Researcher: The target is the phosphorylated carbohydrates phosphatase TM_1254 from Thermotoga maritima: MEAVIFDMDGVLMDTEPLYFEAYRRVAESYGKPYTEDLHRRIMGVPEREGLPILMEALEIKDSLENFKKRVHEEKKRVFSELLKENPGVREALEFVKSKRIKLALATSTPQREALERLRRLDLEKYFDVMVFGDQVKNGKPDPEIYLLVLERLNVVPEKVVVFEDSKSGVEAAKSAGIERIYGVVHSLNDGKALLEAGAVALVKPEEILNVLKEVL

The starting design is a 72-residue minibinder: VKYYVNPIMYAAIERLRGRYGDTPEGRARYLRLLERLAAYFTRQYEAAGKTSERYRNILDMLAEKMAEVRAQ

In silico complex, binder last:
Amino acid sequence: MEAVIFDMDGVLMDTEPLYFEAYRRVAESYGKPYTEDLHRRIMGVPEREGLPILMEALEIKDSLENFKKRVHEEKKRVFSELLKENPGVREALEFVKSKRIKLALATSTPQREALERLRRLDLEKYFDVMVFGDQVKNGKPDPEIYLLVLERLNVVPEKVVVFEDSKSGVEAAKSAGIERIYGVVHSLNDGKALLEAGAVALVKPEEILNVLKEVL
Amino acid sequence: VKYYVNPIMYAAIERLRGRYGDTPEGRARYLRLLERLAAYFTRQYEAAGKTSERYRNILDMLAEKMAEVRAQ
Repeated sequence: MEAVIFDMDGVLMDTEPLYFEAYRRVAESYGKPYTEDLHRRIMGVPEREGLPILMEALEIKDSLENFKKRVHEEKKRVFSELLKENPGVREALEFVKSKRIKLALATSTPQREALERLRRLDLEKYFDVMVFGDQVKNGKPDPEIYLLVLERLNVVPEKVVVFEDSKSGVEAAKSAGIERIYGVVHSLNDGKALLEAGAVALVKPEEILNVLKEVL
Repeated sequence: VKYYVNPIMYAAIERLRGRYGDTPEGRARYLRLLERLAAYFTRQYEAAGKTSERYRNILDMLAEKMAEVRAQ
């Protein structure tokens, strides 16, 4: 193995509950309930497309522009309060560095937002290569992001290990020719869908280090 | 000007070719990469009603590269 590629959200940090909480607070401010079922309708959808869905489903009586502003403000507040790395992740990153294996990030999150989160947690320093959602024209499940990471690392897909938490991310990595794709499971995703998309095994975030000790 | 394809994808495919080498095994691995890409873009092209110029151009480029490898 010559490199390890991490997704950010759901893998390095558990961001989906923070999105849930931000949307819940916004819905509450309009006097509306926010449910897991509604959240599942917009999970994996780009926020630009998901916010109109939320407005319609909650029957929000406001402009899209003002709704977006309130969502962005509340997200900023929630992430400032609650963002933390997943258990065991820092130890996993340090282990990879100790092996002189390249570390890369492949995230659908735009660069500015992703770097802010990584810097807050002091995780940016571990990565040799980072590719952000706004550096590609076509997001996951399109293989473009993983092809760009492989090109920047200058490694073949057979020589990398990927950790992903989403069906679309697993599909993107698989389509880019990557074979060793581990599905990272948490409370809000579906491990069966990760396996069906091509993950070779499922792991909890705290188990990532054990996998790396076996395959590196 | 070669193809109306995503420049990132084209550059990545070109650079990765050199990493596989010219051995029969290297050519087979590179061909497998191209086939996985083609499978994804075939599904996207069909889901788009077979009208996407972008997906067609990508598939045409992949088909040409696969033919080149198979001729070696």

How does it sit?

Modeller: Every structure and outcome here comes from computation, not laboratory measurement. Residues numbered above 100 are the target's, as is E2; the rest are the binder's.

Binder helix 1 lays I8, M9 and A12 along the target helix bearing E144, L147, L148 and E151. Further along, R15 and R19 form salt bridges with E151 and E2, and Y20 meets the target loop at V156 to E158. Helix 2 gathers L37, Y40 and F41 around target P143. N6, in a loop, hydrogen-bonds to E144, and R54, in helix 3, to N138.

Researcher: What does L33->F + Y40->K do?

Modeller: It is computed to be about neutral, so the start remains the running best. In helix 2, position 33 moves from target A176 to L147 and P157. Y40 covers P141 to P143 and S175 and bonds to the D142 backbone, whereas lysine keeps only S175. The binder shifts, making new contacts with K137 and E144 that may offset the loss.

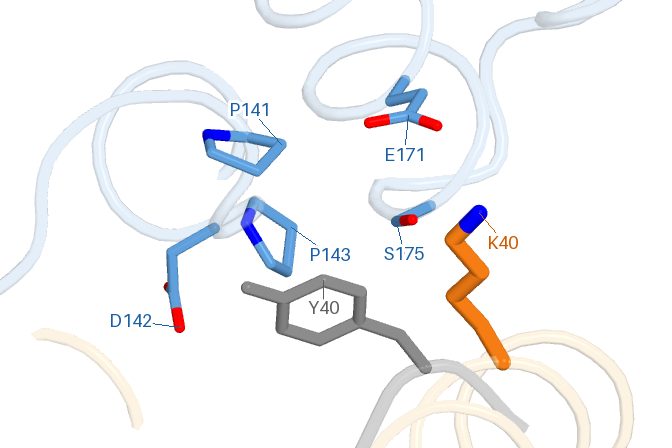
Y40->K is shown with target P141, D142, P143, E171 and S175, the old side chain in gray, the new in orange and the target residues in blue. These views use one predicted model apiece and draw its polar contacts as dashes; a bond that most other predictions lack is treated as absent in the text.

Researcher: And N6->Y + R54->K?

Modeller: That mutant is computed to be strongly unfavorable. The original residues hydrogen-bond to target E144 and N138, but the mutant cannot be placed reliably, so its contacts offer no explanation.

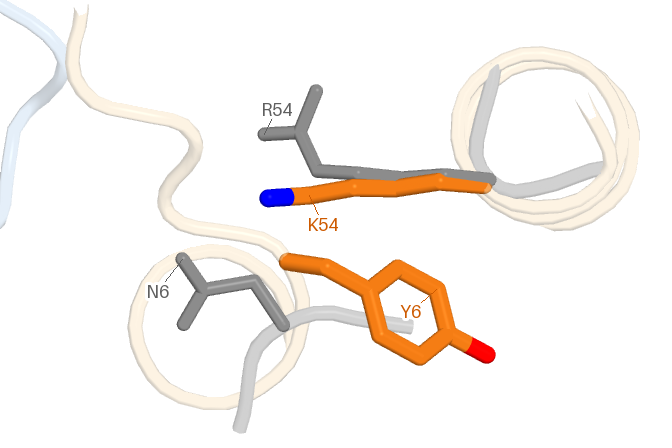
R54->K and N6->Y are shown with the old binder laid onto the new pose and no target residue close enough to draw.

Researcher: What about M9->N in helix 1?

Modeller: The computed effect is unfavorable. Methionine rests against target L147, while asparagine lies against E144. Despite contacts gained elsewhere, a short polar side chain probably covers the leucine less well.

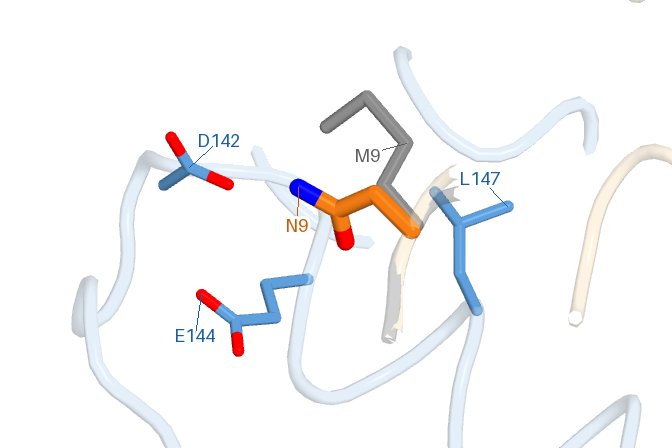
M9->N is shown with target D142, E144 and L147.

Researcher: How does L16->V fare in the same helix?

Modeller: It is computed to be unfavorable. Leucine only grazes target V155 and V156, and the mutant's placement is uncertain, so the contacts leave this unexplained.

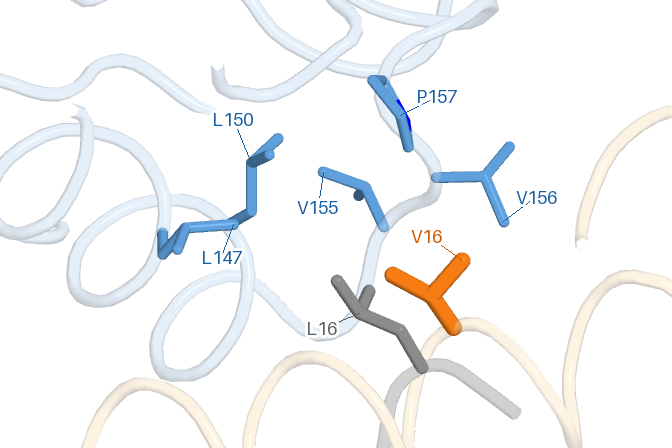
L16->V appears beside target L147, L150, V155, V156 and P157.

Researcher: What happens with F41->Y in helix 2?

Modeller: This mutation is computed to be strongly favorable and gives a new running best. The ring stays on target P143 and now also contacts and hydrogen-bonds to D142, while binder L37 reaches L147. The added hydroxyl plausibly supplies a partner for the aspartate without sacrificing the ring's fit against proline.

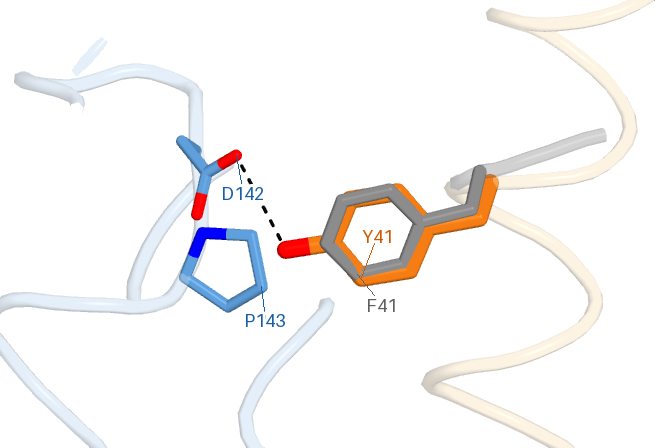
F41->Y is shown with target D142 and P143.

Researcher: With Y41 carried forward, what about Y20->E + L33->M?

Modeller: The pair comes out strongly unfavorable in the computation, with no dependable placement. Y20 normally lies against target V156 and bonds to E158, while L33 only brushes A176 and G177. Glutamate may be repelled by E158, though the two mutations' effects cannot be separated.

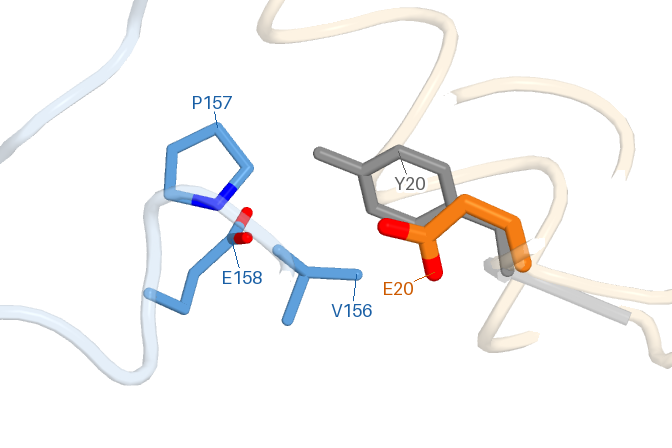
Y20->E appears with target V156, P157 and E158.

Researcher: And I8->D + Y40->F?

Modeller: Together they are computed to be unfavorable. Isoleucine sits against target E144 and L148, but aspartate hardly reaches L148. Phenylalanine keeps the tyrosine's packing partners, and binder R54 loses its bond to N138. Lost nonpolar contact at position 8 is a plausible cause, though not an isolated one.

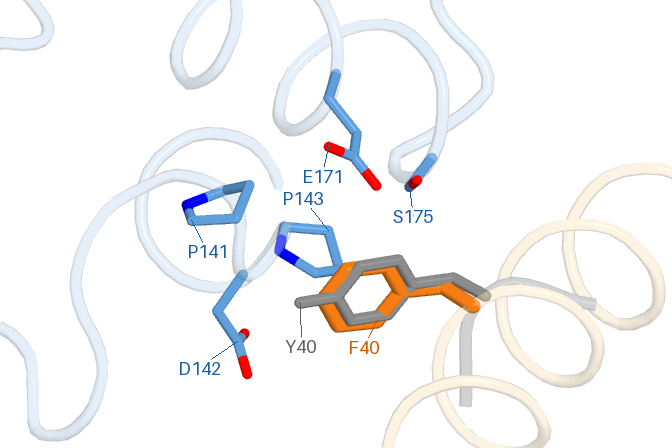
Y40->F is shown with target P141, D142, P143, E171 and S175.

Researcher: What does R15->V do in helix 1?

Modeller: It is computed to be favorable, so V15 joins Y41 in the running best. Valine still touches target E151 but gives up arginine's salt bridge. That charge pair seems dispensable, although the contacts do not explain the gain.

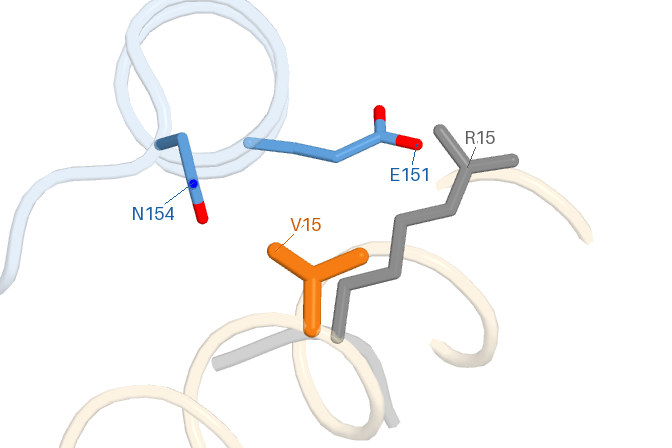
R15->V appears beside target E151 and N154.

Researcher: How about A12->W + R19->L, both in helix 1?

Modeller: The computed result is strongly unfavorable. Alanine touches target L147 and E151; tryptophan also spreads over E144 and L148, which binder I8 loses. Leucine touches N154 and V155, without arginine's salt bridge to target E2 or bond to the N154 backbone. The large ring may crowd out I8, but either mutation could contribute.

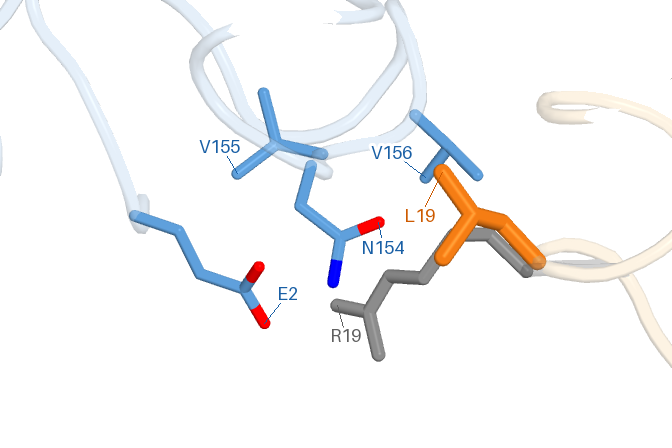
R19->L is shown with target E2, N154, V155 and V156.

Researcher: What comes of N6->H + I8->K?

Modeller: This mutant is computed to be strongly unfavorable. Histidine leans on target K137 in place of the hydrogen bond to E144. Lysine keeps L148 but leaves E144 and bonds to the Q135 backbone. Binder L37 and R54 also lose L147 and N138, respectively. Releasing E144 at both positions may unsettle this end of the interface.

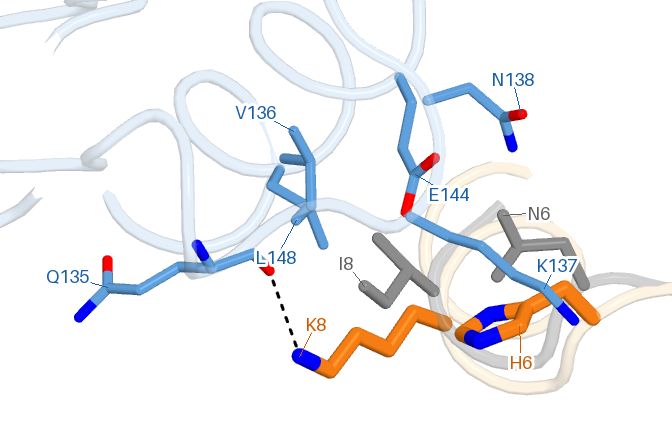
I8->K and N6->H appear with target Q135, V136, K137, N138, E144 and L148.

Researcher: And N6->Y + Y20->F?

Modeller: Unfavorable, as computed. Tyrosine at 6 drops the bond to target E144 and finds no stable partner. Phenylalanine keeps V156 and P157 but has no hydroxyl to bond to E158. The running best's salt bridge from binder R43 to E171 disappears too, as does the bond from R54 to N138. These polar losses may add up.

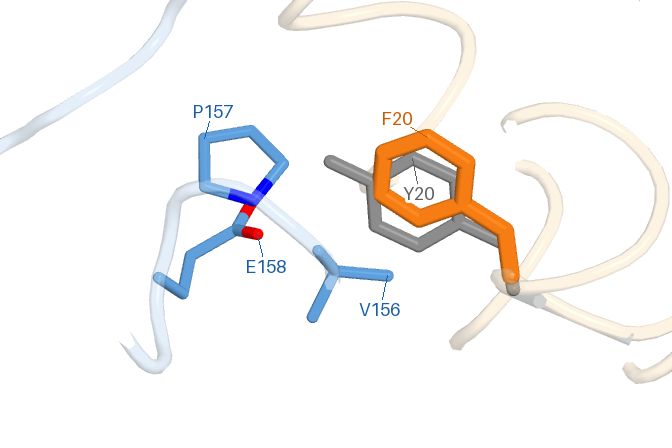
Y20->F is shown with target V156, P157 and E158.

Researcher: What about N6->E + Y41->F?

Modeller: The combination is computed to be unfavorable. Glutamate bonds to target N138 instead of E144 and puts its negative charge near the latter. Phenylalanine retains P143 but loses D142, and binder L37, R43 and R54 shed contacts. Both repulsion and the missing hydroxyl could matter.

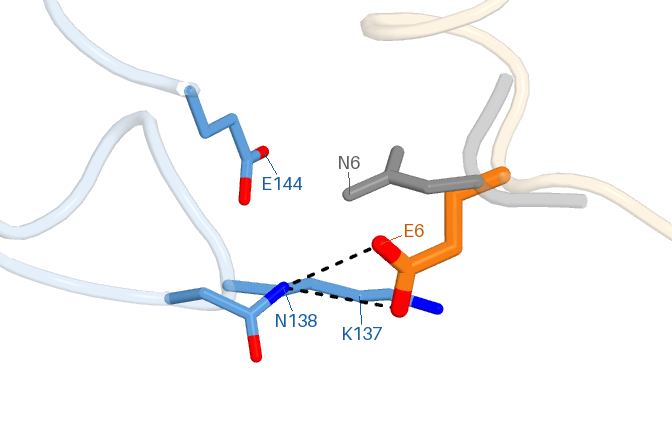
N6->E appears beside target K137, N138 and E144.

Researcher: How does Y20->K fare?

Modeller: Its computed effect is strongly unfavorable. Tyrosine lies along target V156, P157 and E158 and bonds to that glutamate, whereas the lysine mutant has no trustworthy placement. A charge complementary to E158 apparently cannot replace the ring and hydroxyl.

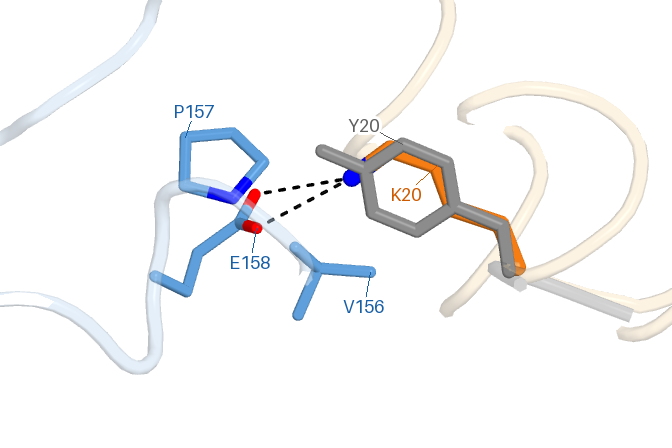
Y20->K is shown with target V156, P157 and E158.

Researcher: And A12->R?

Modeller: It is computed to be strongly unfavorable. Where alanine simply touches target L147 and E151, arginine forms salt bridges with E144 and E151 and lies across L147 and L148. However, binder N6 loses E144, and I8 loses E144 and L148. As with tryptophan, a large residue here seems to displace its neighbors.

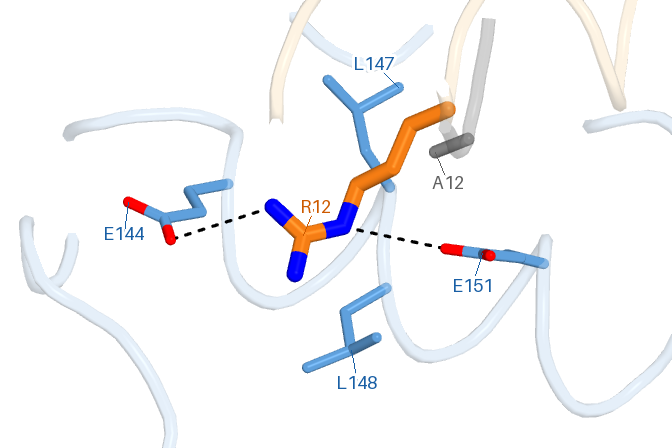
A12->R appears with target E144, L147, L148 and E151.

Researcher: What does Y4->D + R19->M do?

Modeller: The pair is computed to be favorable, and both mutations enter the running best. Y4, in a loop, only skims target K137, and aspartate has no lasting contact. Methionine gives up the salt bridge to target E2 and the N154 backbone bond, but keeps contact with N154 and V156 and adds V155. Binder R36 gains a bond to the K174 backbone. A flexible nonpolar chain may suit those valines, though neither mutation can be credited alone.

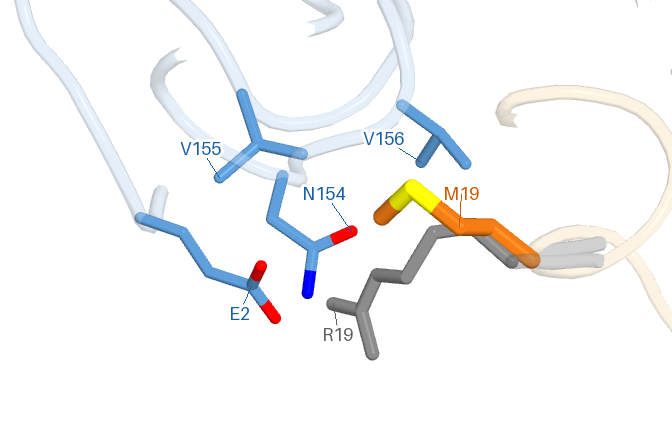
R19->M is shown with target E2, N154, V155 and V156.

Researcher: Which design is best overall?

Modeller: The one carrying Y4->D + R15->V + R19->M + F41->Y: VKYDVNPIMYAAIEVLRGMYGDTPEGRARYLRLLERLAAYYTRQYEAAGKTSERYRNILDMLAEKMAEVRAQ

Relative to the start it is computed to be strongly favorable, and its interface is predicted with confidence.

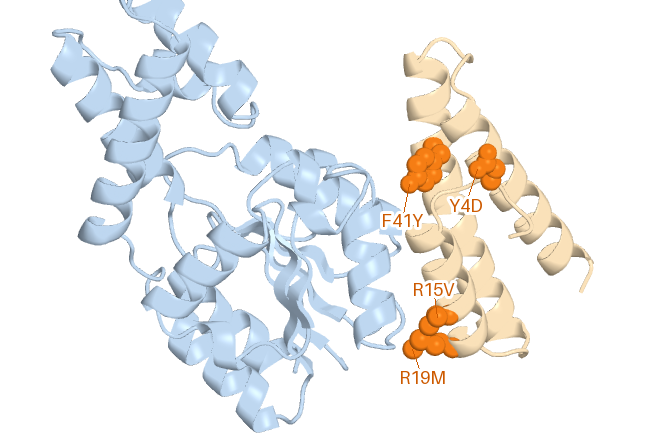
The whole final complex is shown with the target pale blue, the binder pale orange and the side chains that differ from the start as orange spheres.

Researcher: What does this target want from a binder?

Modeller: The predictions favor nonpolar contact combined with hydrogen bonds to the target's acidic residues. The clearest case is tyrosine at binder position 41, covering P143 and bonding to D142. Y20 does a similar job at V156 to E158. Helix 2 also contributes L37 and Y40 around P143, backbone bonds from R36 and a salt bridge from R43, although Y40 is replaceable in one paired mutant.

Along helix 1, they favor nonpolar I8 and M9 against target L148 and L147, a small alanine at 12, valine over arginine at 15 and leucine over valine at 16. Methionine at 19 and asparagine at 6, which bonds to E144, also fit, but like I8 their support comes only from paired mutations.

They disfavor bulk at 12, charge at 20, a short polar residue at 9 and probably charge at 8. Extra salt bridges bring no predicted benefit when they cost neighboring residues their contacts.